Design review of a minibinder against a Novosphingobium BLUF domain-containing protein

The target is a BLUF domain-containing protein from Novosphingobium, and the sequence used may be one domain of it. The site spans a helix, the loop that follows it and the adjoining strand, where acidic side chains lie among hydrophobic ones.

Target sequence: MTGDIRITPLSRLLYVSRCTLEETGAARDYLVAELTERSARRNAAVQLTGTLLCVGDAFIQVLEGPPAAIERTFEAICCDFRHEDVKLIDLVPVRERIFPEWSMVRIGADAEASVALEGDLEDIRFLVGINAREAISQMRRLLDSQRPTAEAA

Starting design, a helical minibinder of 93 residues: QLDYRTAFDLFQQLKKLLKKAKSEEDPEEIKEKLEPVKEQLMKQIRENPLDDQIWRILKRMLKRFYKLVKDIKISEELKEYFLKVLKEIIEEL

Predicted starting complex, target first:
């Protein structure tokens, strides 16, 4: 009976919350970047990885990692008055991370990227409500399209 | 099926009511809004055997929120009422 103790259990959490930022353009981008960096530091401390995006009035976040860390982090987010209208979309066990590269990364990293990707981000927001798995897949595809290629020079 | 989402939505309503209590709204109005939320959440817990993981998360969230209420600057009348409501929900879990 190989219970496979060598495989660390993983969970993936998808949640939505209300984005209350009134700023637009570069000012909004700066504030979301600050949130991303703070989230990355928190996540690194407890072996969490993930991605986030801000579209319209929604923050959409994915977190991956040890189930206990996911649960404790989500509990804190739900009780934090800085996170409004938190909605749990999906919390499932998984065999591997989709976003292992980052403690937290923002899709559409600046105001110009956010404008260029607006249609894609709105599609993800729609998918979150009906097909979480496809929404996450689309997030991965957008991050892959934003990576610098290693073949230059 | 979607019952865990309802429970989390009801928790967010408790959080909103505490935020309103901090803004010095009428204590009786807050109590009147709190009572249905409590009853709906307790009904969800009693009638829907959700995943043990979800109920564990909800219980820990409620305990964390209870500690927040103890330290929040609101009228003692409202604080006692919030703590009573939260204790009842926690004991149901």
């Amino acid at each position: 009976m190989t219970g496979d103790i060598r495989i660390t259990p993983l969970s993936r959490l998808l949640y939505v919350s209300r984005c209350t930022l009134e700023e637009t353009g570069a000012a909004r981008d700066y504030l979301v970047a600050e949130l991303t960096e703070r989230s990355a530091r928190r996540n690194a401390a407890v072996q969490l990885t993930g991605t986030l995006l801000c579209v319209g009035d929604a923050f959409i976040q994915v977190l991956e990692g040890p189930p206990a860390a996911i649960e404790r982090t989500f509990e804190a987010i739900c009780c934090d008055f800085r996170h409004e209208d938190v909605k749990l979309i999906d919390l499932v066990p998984v065999r591997e991370r989709i976003f292992p590269e980052w403690s937290m990364v923002r899709i559409g990293a600046d105001a110009e990227a956010s404008v260029a990707l607006e249609g894609d981000l709105e599609d993800i927001r729609f998918l979150v409500g009906i097909n979480a798995r496809e929404a996450i897949s689309q997030m991965r595809r957008l991050l892959d399209s934003q990576r610098p290629t290693a073949e230059a020079a | 099926q979607l019952d865990y989402r309802t429970a989390f939505d009801l928790f967010q309503q408790l959080k909103k009511l505490l935020k309103k209590a901090k803004s010095e709204e009428d204590p009786e109005e807050i109590k009147e809004k709190l009572e249905p939320v409590k009853e709906q959440l307790m009904k969800q817990i009693r009638e829907n055997p959700l995943d043990d993981q979800i109920w564990r998360i909800l219980k820990r969230m409620l305990k964390r929120f209870y500690k927040l209420v103890k330290d929040i600057k609101i009228s003692e009348e409202l604080k006692e009422y919030f703590l009573k409501v939260l204790k009842e929900i926690i004991e149901e879990l």

Every structure and effect described here comes from computational prediction, and binding has not been measured.

At the start, binder helix 1 lies along the target's strand and loop. Its F8 rests on target F74 and L88, its F11 on C78 and C79, and its L18 on F81, while its Q12 and K15 hydrogen bond to the target backbone. Binder helix 3 faces the target helix, including E71 and E75. Each mutant is made from the working design, meaning the best so far, and compared with it. Swaps always refer to binder residues.

1. K19->Y, Q53->K and R56->N together are predicted to be very harmful. In helix 1, binder K19 has a salt bridge with target E84, which the tyrosine trades for packing against F81. In helix 3, Q53 hydrogen bonds to target E71 and rests on L91, whereas the lysine only grazes E71. Binder R56 also pairs with E71, and the shorter, neutral asparagine makes no lasting contact. Losing polar partners for these glutamates probably contributes, though no single swap can be blamed. The starting design stays.

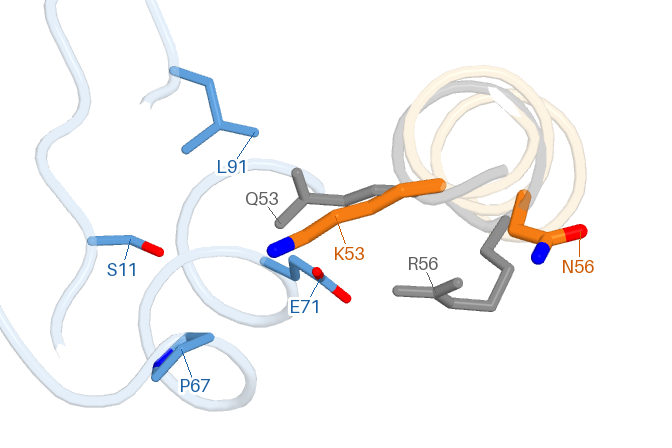
Q53->K and R56->N near target E71 and L91, with old side chains in gray, new ones in orange and target residues in blue. The close-ups each come from a single predicted structure, whose polar contacts are dashed; the discussion ignores those that don't recur across predictions.

2. With L18->I, M61->R and F65->L, predicted binding is greatly reduced. Beforehand, binder L18 lies against target F81, M61 in helix 3 against E75 and C78, and nearby F65 brushes C79 and F81. The mutant cannot be placed reliably on the target, so its contacts are unknown. A long, charged arginine may fit poorly against C78, but the other swaps could also disturb packing. None is kept.

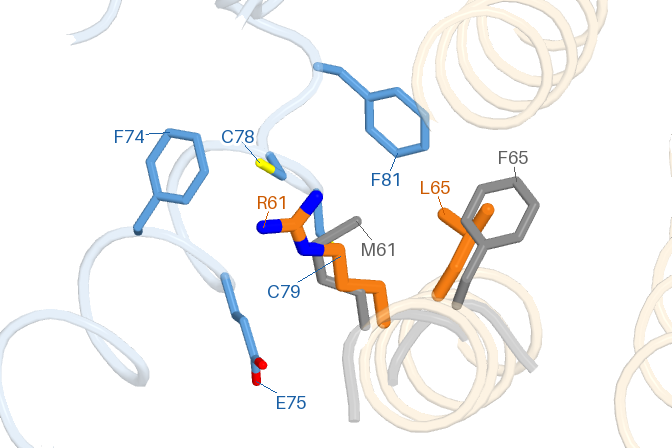
M61->R and F65->L with target F74, E75, C78, C79 and F81.

3. The mutant carrying Q53->F and L68->M, both in helix 3, is predicted to bind more weakly. Binder F53 still meets target L91, but its ring cannot make the glutamine's hydrogen bond to E71. Binder position 68 goes from a faint contact with target C79 to packing against F81. The added hydrophobic contact may not make up for the lost polar one, and the working design is unchanged.

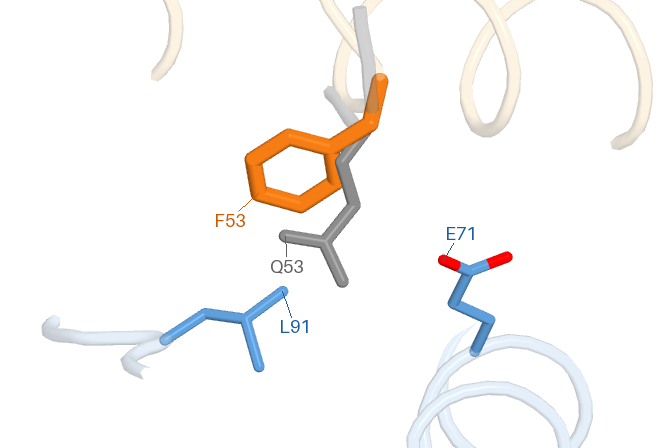
Q53->F beside target E71 and L91.

4. R5->H with R60->Y is predicted to be helpful. In helix 1, binder R5 hydrogen bonds to the backbone of target I89, while the histidine only skims L88. In helix 3, binder R60 forms salt bridges with target E71 and E75, while the tyrosine hardly reaches E75. Both positions lose interactions, so the contacts do not explain the gain. This mutant becomes the working design, with both swaps carried forward.

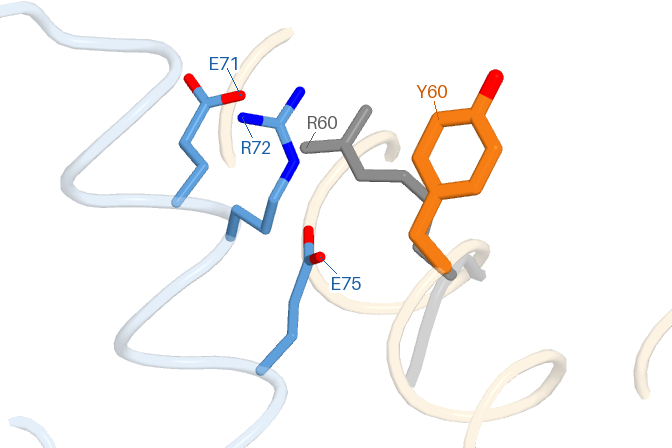
R60->Y facing target E71, R72 and E75.

5. After D9->P, Y60->R and M61->V, the modelled interaction gets stronger. Binder D9 in helix 1, paired with target K87 at the start, has no stable contact in the working design, and the proline packs against K87. The restored R60 regains its salt bridges with target E71 and E75. Binder V61 touches target E75 as well as C78, where the methionine meets only C78. Elsewhere, binder I54 gains target L88, and binder K16 comes near the like charge of target R18. Binder F11 loses target C79, Q53 stops packing on E71, and R56 loses its salt bridge there. Charge pairing and compact side chains plausibly outweigh these costs, although their shares cannot be separated. All three swaps enter the working design.

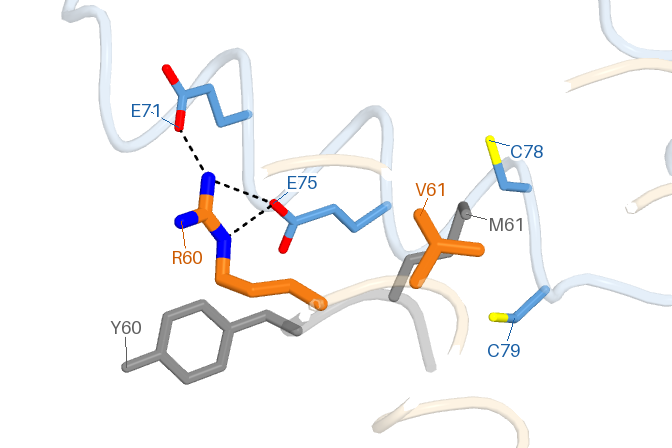
M61->V and Y60->R against target E71, E75, C78 and C79.

6. Q1->S and F65->L reduce predicted binding. Neither residue at the binder's N terminus holds a contact with the target. Binder F65 lightly touches target C79 and F81, and the leucine keeps only the touch on C79. Farther away, binder Y4 and I54 both come off target L88, which suggests that the large ring may help position the binder's helices. The swaps are dropped.

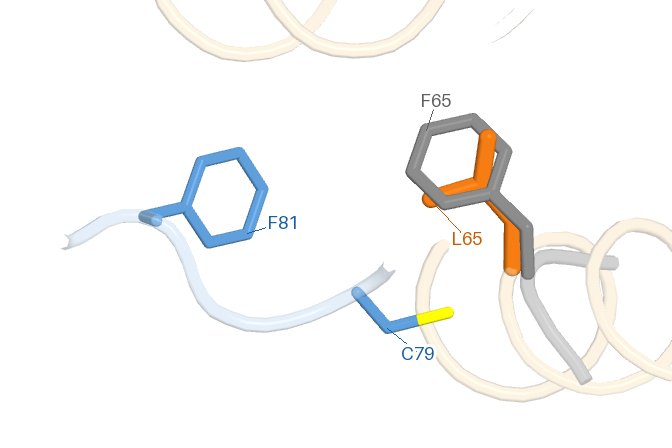
F65->L near target C79 and F81.

7. L14->I, S23->D and K79->R are predicted to be harmless, with about the same result as the working design. They sit in binder helix 1, the following loop and helix 4, and none engages the target steadily before or after. Two are conservative, and the third adds a charge off the interface, which fits the lack of effect. They are not carried forward.

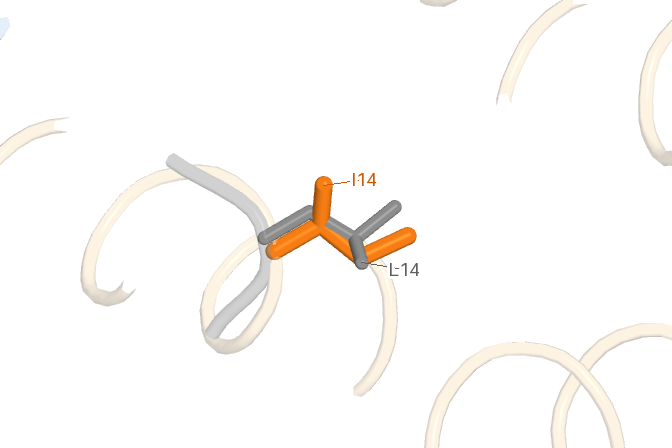
L14->I, with no target residue close enough to be drawn.

8. With F11->Y and L18->Y in helix 1, the binder is predicted to bind much more weakly. Binder Y11 keeps the packing on target C78 and adds a hydrogen bond to its backbone, and Y18 rests on target F81 as the leucine does. However, binder Q12 loses its own bond to the C78 backbone, and I54 leaves target L88. The larger, more polar side chains may shift the helix, so that a new hydrogen bond comes at the expense of existing contacts. Neither tyrosine is kept.

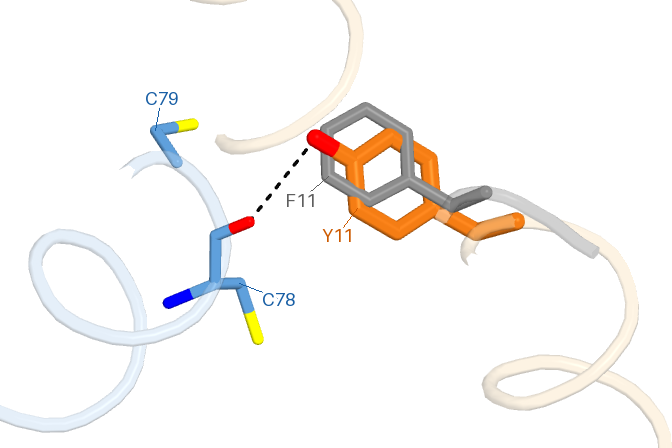
F11->Y next to target C78 and C79.

9. D3->A, E32->R and V69->A leave predicted binding essentially unchanged. These positions, in binder helices 1, 2 and 3, make no persistent target contact with either side chain. Binder F65 settles against target F81 without evident benefit. Making the binder more positive away from the interface seems to do little, even against an acidic site. The working design stands.

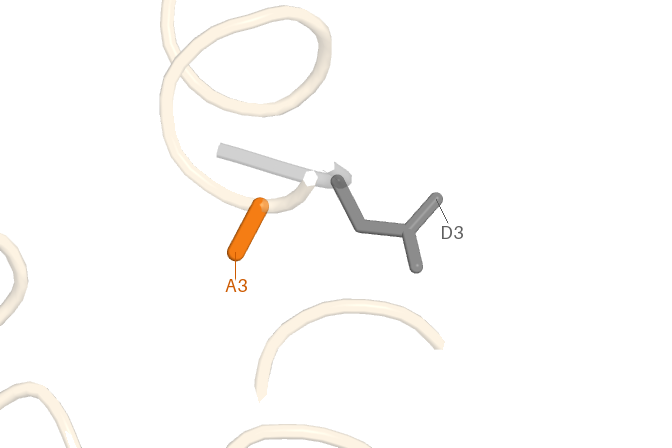
D3->A, which has no target residue near enough to show.

10. The pair F11->W and L18->K is predicted to be strongly harmful. In the working design, binder F11 covers target C78 and L18 lies on target F81, but the mutant has no dependable bound arrangement to compare. Tryptophan may be too bulky beside C78, and lysine brings a charge to a hydrophobic contact. Either could be responsible, and both are discarded.

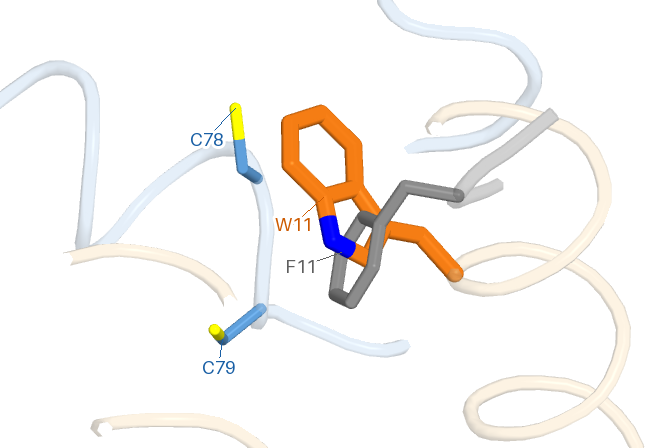
F11->W laid onto the earlier design's pose, beside target C78 and C79.

11. When Q12->F, I54->Y and R60->H are combined, the modelled interaction gets far weaker. Binder Q12 hydrogen bonds to the backbone of target C78, D85 and V86. Phenylalanine packs against the same residues and E84, but has no amide to make those bonds. In helix 3, I54 rests on target L88 and L91, whereas the tyrosine just brushes L88. Binder H60 stays against target E75 without the arginine's salt bridges. Binder R56 and R64 pick up target E71 and E75 respectively, while Q53 loses its bond to E71 and K19 its contact with F81. Packing appears to be a poor substitute for the polar interactions, and the mutant is set aside.

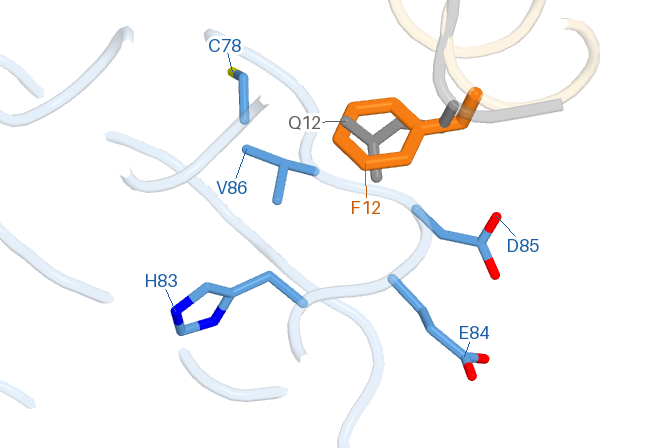
Q12->F among target C78, H83, E84, D85 and V86.

12. For F8->M with K15->N, predicted binding is sharply reduced. Binder F8 sits on the hydrophobic patch of target F74, C78 and L88. Binder K15 reaches the backbone of target C78, D80 and H83, with its chain lying along C79 and F81. An amine on a long stem suits the exposed carbonyls where a helix ends, and asparagine is probably too short to replace it. The mutant's placement is too uncertain to confirm this, and the missing ring may matter as much. The working design keeps F8 and K15.

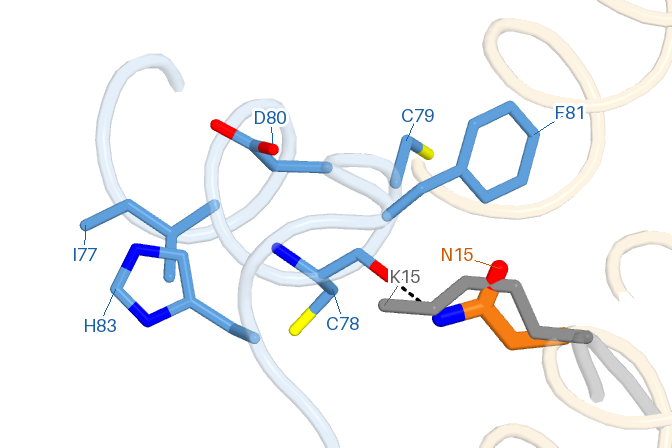
K15->N with target C78, C79, D80, F81 and H83.

13. L18->R plus R60->P is predicted to be very harmful. The arginine at binder position 18 still lies on target F81, but P60 forms no salt bridges and scarcely meets target E75. Binder Q12 and Q53 lose their hydrogen bonds to target C78 and E71, and P9 leaves target K87. New contacts from binder K15, R56 and R64 do not compensate. Proline lacks a backbone NH and may distort helix 3 here, whereas P9 may be tolerated because it lies nearer the start of its helix. Neither swap is retained.

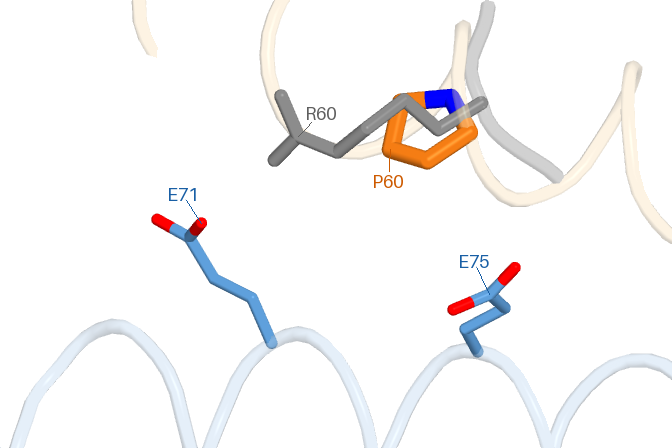
R60->P opposite target E71 and E75.

14. The mutant with F8->V, R60->H and R64->F is predicted to bind more weakly. The smaller V8 keeps target F74 and meets V86, but gives up C78 and L88. Binder H60 again lacks the salt bridges, and F64 in helix 3 touches target C79 without the arginine's contact on A76. Binder F11 comes off target C78, and Q12 loses its bonds to C78 and D85. Meanwhile binder L2 gains target I89, N131 and A132, which suggests that helix 1 has shifted. The working design remains as it is.

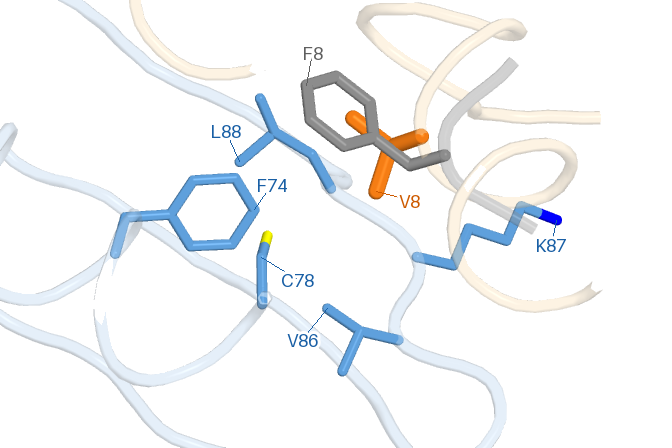
F8->V with target F74, C78, V86, K87 and L88.

15. H5->K, F11->Y and K15->L, all in helix 1, make the modelled interaction much weaker. In the working design, binder H5 now packs against target K87 and I89 and hydrogen bonds to the L88 backbone, and the lysine holds none of these. Binder L15 keeps target F81 but cannot bond to the backbone of C78, D80 or H83. As in mutant 8, Y11 bonds to target C78 while Q12 loses that bond, hinting that the two compete. Binder P9 and I54 also lose target K87 and L88, although R56 and R64 gain E71 and E75. These swaps are not adopted.

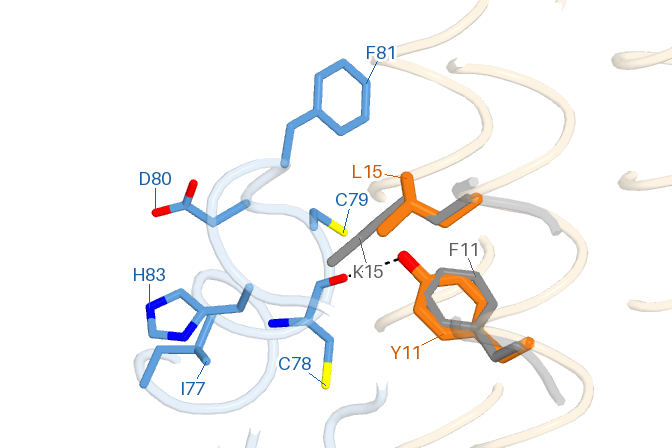
K15->L and F11->Y beside target C78, C79, D80, F81 and H83.

The best design overall is mutant 5, which differs from the start by R5->H, D9->P and M61->V. It is predicted to bind much more tightly than the starting design, and its interface is modelled with confidence.

Final sequence: QLDYHTAFPLFQQLKKLLKKAKSEEDPEEIKEKLEPVKEQLMKQIRENPLDDQIWRILKRVLKRFYKLVKDIKISEELKEYFLKVLKEIIEEL

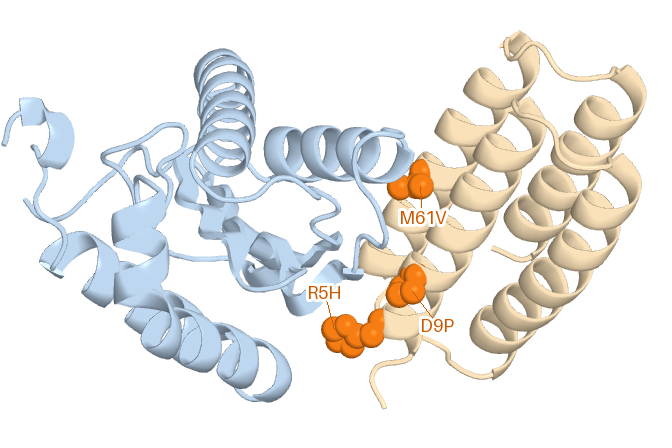
The final complex, with the target in pale blue, the binder in pale orange and the side chains that differ from the start as orange spheres.

The predictions favor a binder whose helix 1 combines hydrophobic packing with hydrogen bonds to the target backbone. Binder F8 covers target F74, C78 and L88, with F11 on C78 and L18 on F81. The amide of binder Q12 and the amine of K15 bond to the end of the target helix and its loop, and binder K16 and K19 pair with target D85 and E84. Binder H5 and P9 lie along the target strand and, like V61, are supported only in combination with other swaps.

On helix 3, the predictions favor aliphatic side chains at I54, I57 and V61, a hydrogen-bonding Q53 for target E71, and R64 across target A76 and C79, with binder F65 retained at the edge. Binder R60 suits target E71 and E75, though mutant 4 is predicted to improve without it. The changes to avoid, all inferred from combined swaps, are larger or charged residues at binder positions 11 and 18, smaller ones at 8 and 65, nonpolar ones at 12, 15 and 53, proline at 60 and arginine at 61. Mutants altered only away from the interface are predicted to be harmless but bring no gain.